Nanobody side chains against a lipoyl-binding domain-containing protein from Dialister

The site on this Dialister lipoyl-binding domain-containing protein posed a problem of mixed chemistry. Its strands and loops presented valine, leucine and proline side chains, which offer shape but no hydrogen bonds, alongside backbone groups and a few polar and charged residues. A binder had to cover the nonpolar surface without leaving polar groups buried and unpaired. Every structure described here, and every gain or loss in binding, was estimated by computation rather than measured.

Target sequence: MKNWQKAGLAAAAALLMAMPAEAAEVSQNAVLSGKVTSVVEVNTPVKEGQVLATVDSLVGPVPAVRADTDGVVTKVLVVKGQQINKQDAVAVIETK

Starting nanobody sequence: QVQLQESGGGLVQPGGSLRLSCAASGFTFDKSFMYWVRQAPEKGLEWVSTIDYDGDNTYYKDSVKGRFTVSRDNAKNTLYLQMNSLKPEDAAQYYCAKDGPSYSSLLQLLGSRGQGTQVTVSS

Predicted complex (target, then binder):
């Protein structure tokens, strides 16, 4: 009883550790305020650091939102021309 | 240390062409938007062009659209500005810039710039 139960627990623990990478939806928030000049489309694959949205500025479009990690854009919460503020949620990515 | 070094300027006749280069080091070039700005005595600082981190999207001041082309080579950490059909009003000191924490002024964008490169257009 105890030996095969311990083997079952070890197999269950190994299975849990070997689970497929779980998808997590992570909000990507603005670090600058401004009027949106571009934003990524839903279903766009992205890499960490990739610009997801730009805002207008004295030097034309500048990055306002970057991906915190690799993933795929699942939601876009803003449109071109919309005024956004620092810390506004702009896009959601699903991590892999 | 972030370093940006502009080159390729010179004297050219109206209608002529120049290609500017900006050698970059000390940061992750292929994760940065890059910018060209210029300064002339009568116009002050003005934005010229912006390019995203992989070059898929480019943006231009209206007065240079169709004449200037910004590009980048991420394998060489180099930014370029091809300037065609040059006009006297394009004469300026040209600077490249990388992403910064603030865009409230062009001076803040140019915090880690090089000496710039002079473009002179005269008949």
């Amino acid at each position: 009883m105890k030996n095969w139960q311990k083997a079952g627990l070890a197999a269950a623990a190994a299975l849990l550790m070997a689970m497929p990478a779980e998808a997590a939806e992570v909000s990507q928030n603005a670090v600058l305020s401004g009027k949106v000049t571009s934003v990524v489309e839903v279903n766009t694959p992205v890499k960490e650091g990739q610009v997801l949205a730009t805002v207008d500025s004295l030097v034309g479009p500048v990055p306002a939102v970057r991906a915190d990690t690799d993933g795929v854009v699942t939601k876009v919460l803003v449109v071109k021309g919309q005024q956004i503020n620092k810390q506004d949620a702009v896009a959601v990515i699903e991590t892999k | 240390q972030v370093q940006l070094q502009e080159s390729g300027g010179g004297l050219v006749q109206p209608g002529g062409s120049l290609r500017l280069s900006c050698a970059a080091s000390g940061f992750t070039f292929d994760k940065s938007f890059m910018y060209w700005v210029r300064q002339a005595p009568e116009k002050g600082l003005e934005w010229v062009s912006t390019i995203d981190y992989d070059g898929d999207n480019t943006y231009y001041k209206d007065s240079v659209k169709g004449r200037f082309t910004v590009s980048r080579d991420n394998a060489k950490n180099t930014l370029y500005l091809q300037m065609n059909s040059l006009k006297p009003e394009d004469a300026a000191q040209y600077y490249c810039a990388k992403d910064g924490p603030s865009y409230s002024s062009l001076l803040q964008l140019l915090g880690s710039r090089g000496q710039g490169t002079q473009v002179t257009v005269s008949s």

Residues are numbered sequentially along each chain, not by an antibody convention. In the starting model, the binder's Trp47, Tyr103, Leu106 and Leu109 gathered around target Val59, while its Phe33, Tyr35 and Tyr59 covered the target strand from Pro61 to Pro63. Each design made one edit to the running best, initially this nanobody, and was compared with it.

The first design put glutamate in place of Tyr35 in CDR1, and predicted binding was weaker. The tyrosine had rested against target Val62, whereas the glutamate variant could not be placed reliably on the target. A carboxylate is costly to strip of water, and a valine neighbour probably offered nothing in return.

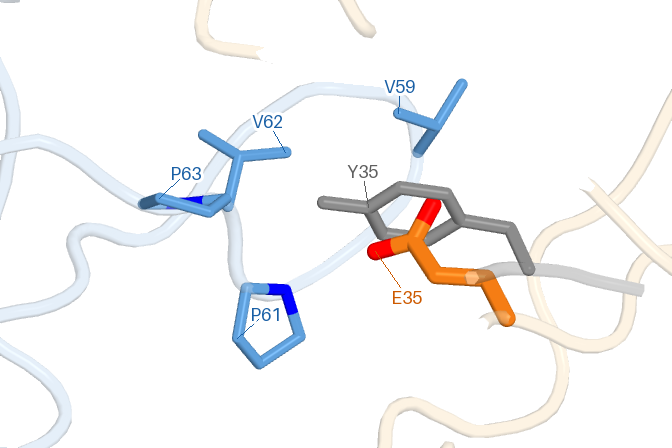
Glutamate (orange) in place of binder Tyr35 (gray), with target Val59, Pro61, Val62 and Pro63 in blue. Dashes in these pictures mark polar contacts in a single prediction; the text counts only contacts that most of the models share.

Arginine in place of Tyr59, in CDR2, lowered the predicted affinity. The binder's tyrosine had lain against target Pro61, a common pairing in which an aromatic face covers the proline ring. No dependable binding geometry emerged with arginine, whose flexible, charged side chain may have been a poor substitute for that face.

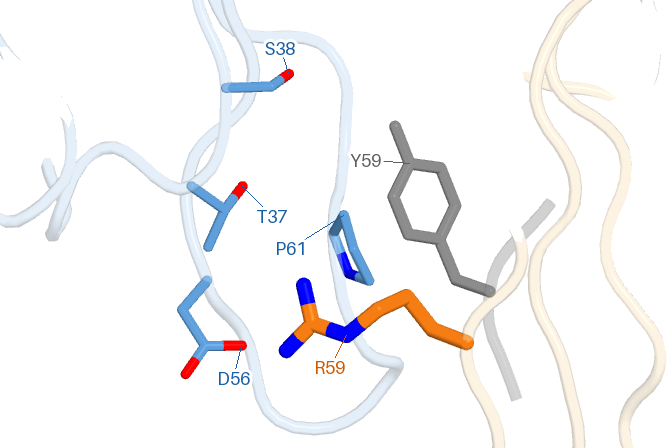
Arginine in place of binder Tyr59, with target Thr37, Ser38, Asp56 and Pro61.

With leucine in place of Tyr59, the modelled interaction also got weaker. The arrangement of the complex was again uncertain, leaving no evidence that leucine took over the contact with target Pro61. Together, the two edits suggested that this position needed more than nonpolar character, perhaps the flat ring itself.

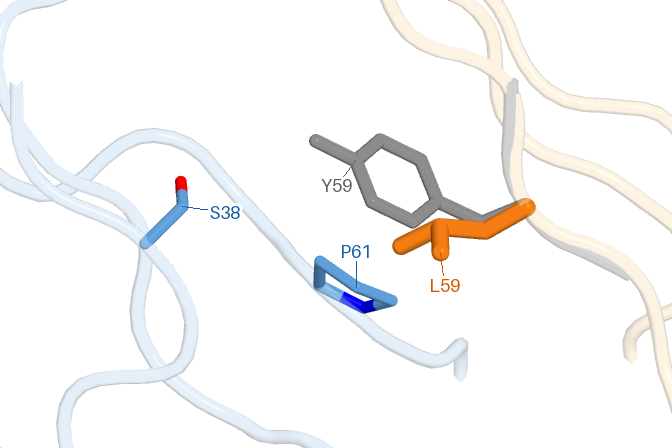
Leucine in place of binder Tyr59, overlaid on the earlier design's pose, with target Ser38 and Pro61.

Methionine in place of Phe33, in CDR1, was predicted to be harmful. Phenylalanine had spanned target Val51, Thr54 and Pro63, and the variant had no well-defined bound position. Methionine is similarly hydrophobic but narrower and more mobile, so it may have covered this patch less well than a rigid ring.

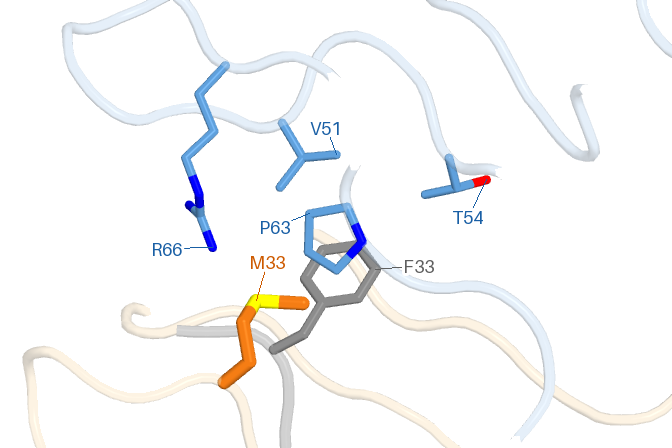
Methionine in place of binder Phe33, with target Val51, Thr54, Pro63 and Arg66.

The next design carried alanine in place of Phe33, and its predicted affinity was lower. Its model was too uncertain to read contacts from, but a methyl group could hardly have reached across target Val51, Thr54 and Pro63 as the ring had.

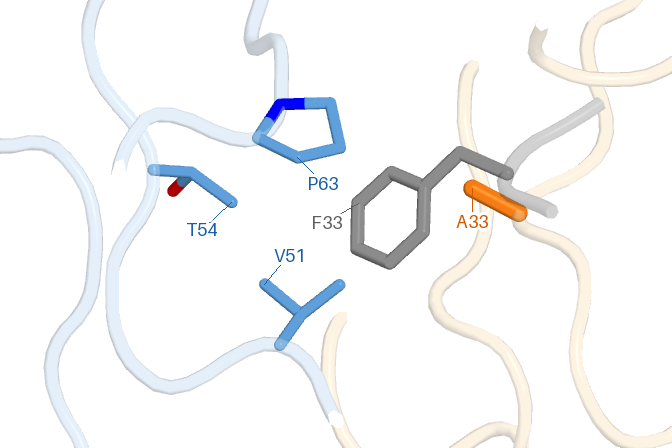
Alanine in place of binder Phe33, with target Val51, Thr54 and Pro63.

Tryptophan in place of Thr50, in CDR2, weakened predicted binding. Threonine had formed a hydrogen bond to the backbone of target Val59, and the edited nanobody found no convincing placement. The edit both removed a hydroxyl and added a large ring, so either lost bonding or crowding could have been responsible.

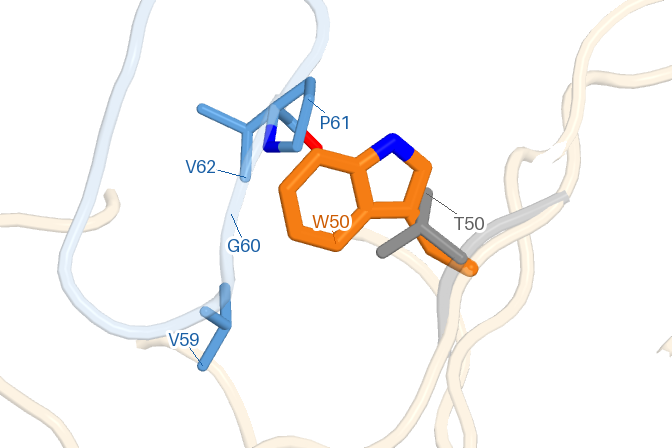
Tryptophan in place of binder Thr50, superimposed on the earlier design's pose, with target Val59, Gly60, Pro61 and Val62.

In CDR3, methionine in place of Asp99 was predicted to be damaging. Aspartate had made a salt bridge with target Arg66, which a neutral side chain cannot do. The new contacts could not be assigned with confidence, but the likely reading was that extra hydrophobic surface did not repay the loss of the charge pair.

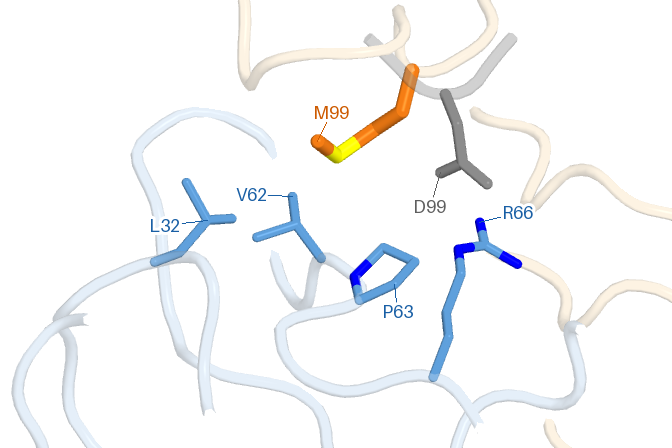
Methionine in place of binder Asp99, with target Leu32, Val62, Pro63 and Arg66.

Alanine in place of Tyr103, also in CDR3, made the modelled interaction weaker. The tyrosine had bridged target Leu32, Val59 and Val62, and without it the complex was poorly defined. Removing the ring presumably left that nonpolar cluster uncovered. The starting nanobody remained the running best.

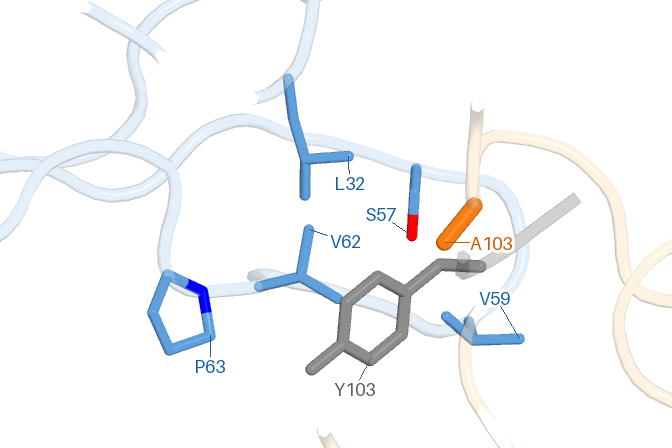
Alanine in place of binder Tyr103, with target Leu32, Ser57, Val59, Val62 and Pro63.

With leucine in place of Lys31, in CDR1, predicted binding was stronger. The backbone hydrogen bond to target Arg66 survived, and leucine added packing against target Gly49. Glycine leaves its main chain accessible, and a compact nonpolar side chain may have settled there more readily than lysine. Elsewhere, binder Phe33 gained contact with target Pro61, while binder Trp47 lost contact with target Gly60. This design became the running best.

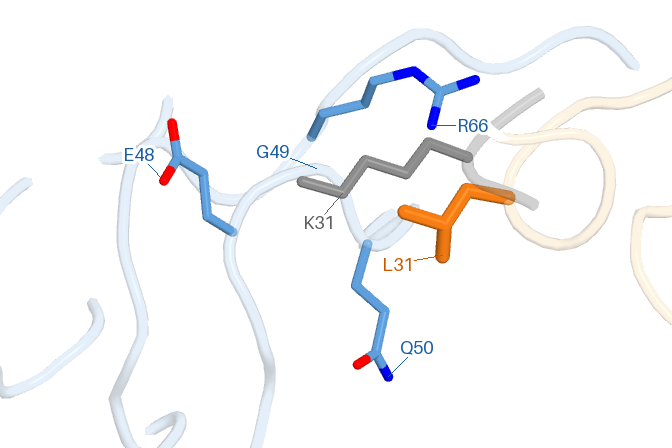
Leucine in place of binder Lys31, with target Glu48, Gly49, Gln50 and Arg66.

On that Leu31 background, isoleucine in place of Phe33 gave a much lower predicted affinity. The ring had been lying across target Thr54, Pro61 and Pro63, while the isoleucine variant yielded no trustworthy complex. A shorter side chain that branches near the backbone probably could not reproduce so broad a surface.

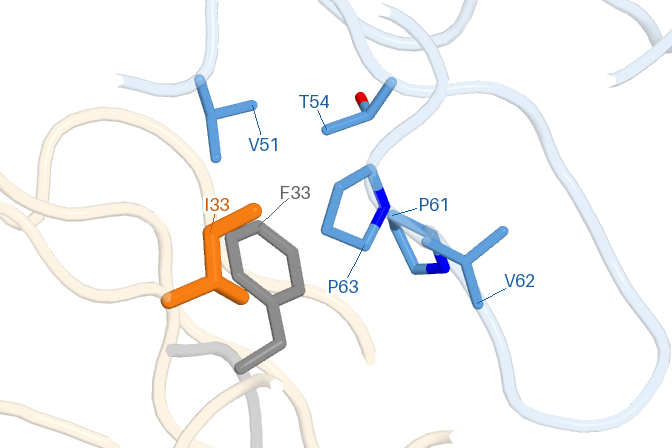
Isoleucine in place of binder Phe33, with target Val51, Thr54, Pro61, Val62 and Pro63.

Isoleucine in place of Tyr35 made the modelled interaction much stronger. In the running best, tyrosine had touched target Val59 and Val62. Isoleucine kept only the Val59 contact, and binder Tyr103 gained one with target Ser57. These changes alone did not explain so large a gain. One possibility, consistent with the glutamate result, was that a smaller side chain let the surfaces fit better provided it was nonpolar. Ile35 joined Leu31 in the running best.

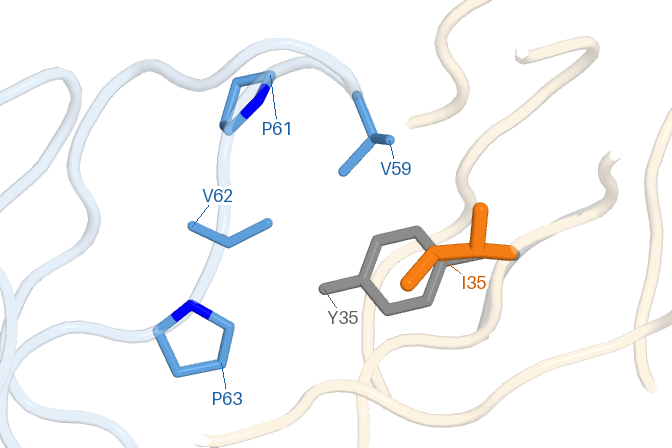
Isoleucine in place of binder Tyr35, with target Val59, Pro61, Val62 and Pro63.

Arginine in place of Tyr103 was predicted to be severely damaging. Where tyrosine had fitted against target Leu32, Ser57, Val59 and Val62, arginine only grazed Leu32. As with alanine, the loss pointed to a need for broad, uncharged coverage here, which length alone evidently did not supply.

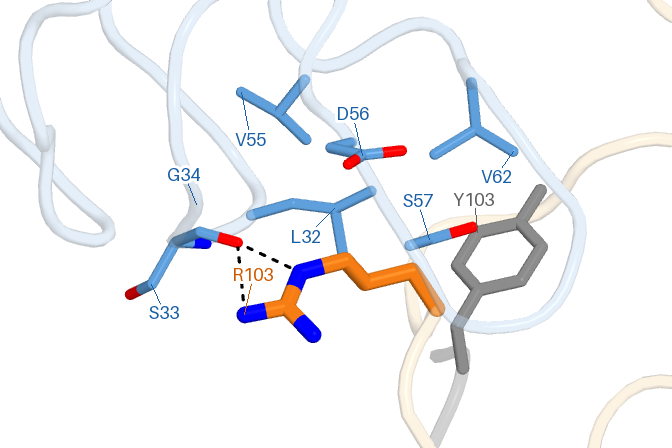
Arginine in place of binder Tyr103, with target residues including Leu32, Asp56, Ser57 and Val62.

Predicted binding was far weaker with isoleucine in place of Thr50. The hydrogen bond from threonine to the backbone of target Val59 had persisted in the running best, but the variant's position on the target was unresolved. Isoleucine shares threonine's branching and is much smaller than tryptophan, which made the missing hydroxyl a likely common cause, although both replacements also added bulk.

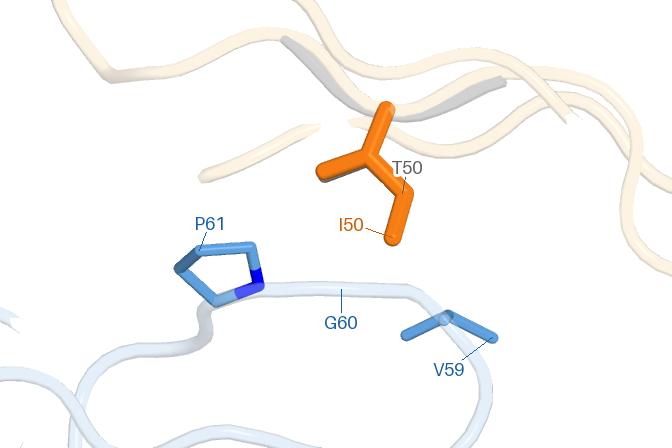
Isoleucine in place of binder Thr50, overlaid on the earlier design's pose, with target Val59, Gly60 and Pro61.

A design with tryptophan in place of Phe33 had a much lower predicted affinity. Both rings contacted target Thr54, Pro61, Val62 and Pro63, so the contacts did not account for the difference. The larger indole may have fitted awkwardly, and aromatic character by itself appeared insufficient.

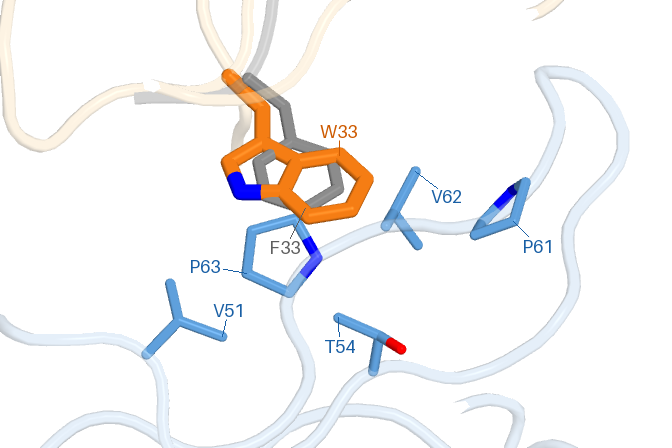
Tryptophan in place of binder Phe33, with target Val51, Thr54, Pro61, Val62 and Pro63.

Alanine in place of Leu31 was predicted to be harmful. The backbone hydrogen bond to target Arg66 remained, but the contact with target Gly49 disappeared. This supported the inference that leucine contributed through its own packing, beyond any effect of removing lysine's charge. Leu31 was kept.

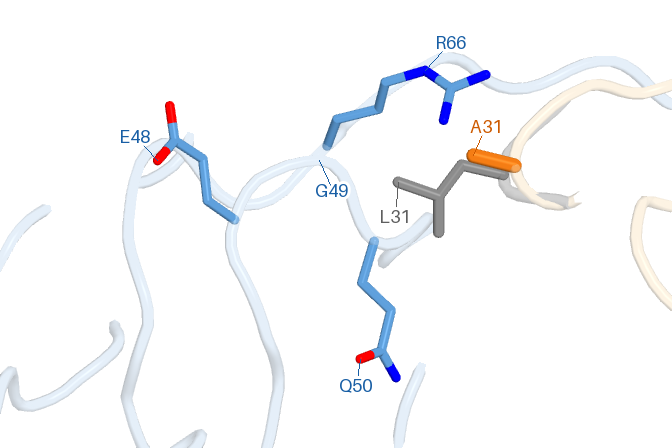
Alanine in place of binder Leu31, with target Glu48, Gly49, Gln50 and Arg66.

Isoleucine in place of Phe33 was tried again, now with Ile35 present, and the modelled interaction got much weaker. This time the contacts could be read: isoleucine retained target Val62 and Pro63 but no longer reached Thr54 or Pro61. The smaller footprint fitted the idea that the phenyl ring's breadth mattered on either background.

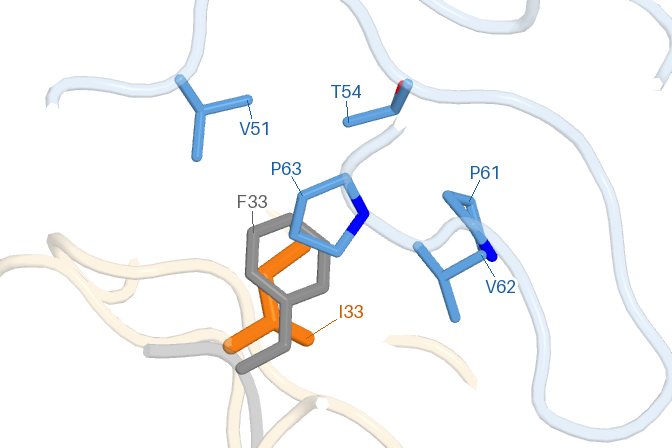
Isoleucine in place of binder Phe33, shown beside target Val51, Thr54, Pro61, Val62 and Pro63.

Aspartate in place of Tyr53, in CDR2, was predicted to be advantageous. Tyrosine had leaned on target Val51, whereas aspartate made only glancing contact with it, and no new interaction explained the gain. A small, readily hydrated residue may simply have suited this position better than a bulky ring. The edit was carried into the running best.

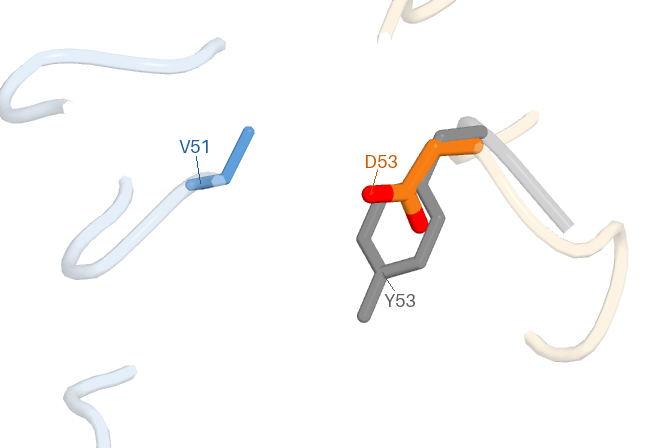
Aspartate in place of binder Tyr53, with target Val51.

The best design overall combined leucine in place of Lys31, isoleucine in place of Tyr35 and aspartate in place of Tyr53. Its predicted binding was far stronger than that of the starting nanobody, and its interface was modelled with confidence.

Best design sequence: QVQLQESGGGLVQPGGSLRLSCAASGFTFDLSFMIWVRQAPEKGLEWVSTIDDDGDNTYYKDSVKGRFTVSRDNAKNTLYLQMNSLKPEDAAQYYCAKDGPSYSSLLQLLGSRGQGTQVTVSS

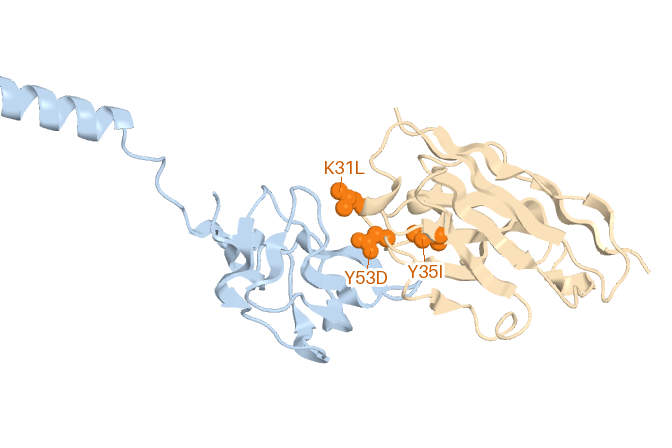
The whole final complex, with the target in pale blue, the binder in pale orange and the side chains that differ from the start as orange spheres.

The predictions favored a binder that covered the target's Val59 to Pro63 stretch with well-sized aromatic rings. Binder Phe33 lay over target Thr54, Pro61, Val62 and Pro63, and smaller, more flexible and larger replacements all fared worse. Binder Tyr59 covered target Pro61, and binder Tyr103 spanned target Leu32, Ser57, Val59 and Val62. Within this packing, the models preferred a small hydroxyl-bearing residue at binder position 50, bonded to the backbone of target Val59, and an acid at position 99, paired with target Arg66. Binder Trp47 and Leu106 touched target Val59 and Leu58 respectively, but were never varied, so their importance remained untested.

Around that core, the predictions favored a nonpolar side chain at binder position 31 long enough to reach target Gly49, a medium-sized aliphatic one at position 35 against target Val59, and aspartate over tyrosine at position 53. They argued against glutamate at binder position 35, arginine at 59 or 103, and giving up the rings at 33, 59 or 103. Despite the site's largely nonpolar character, they also argued against trading the binder's Thr50 or Asp99 for hydrophobic bulk.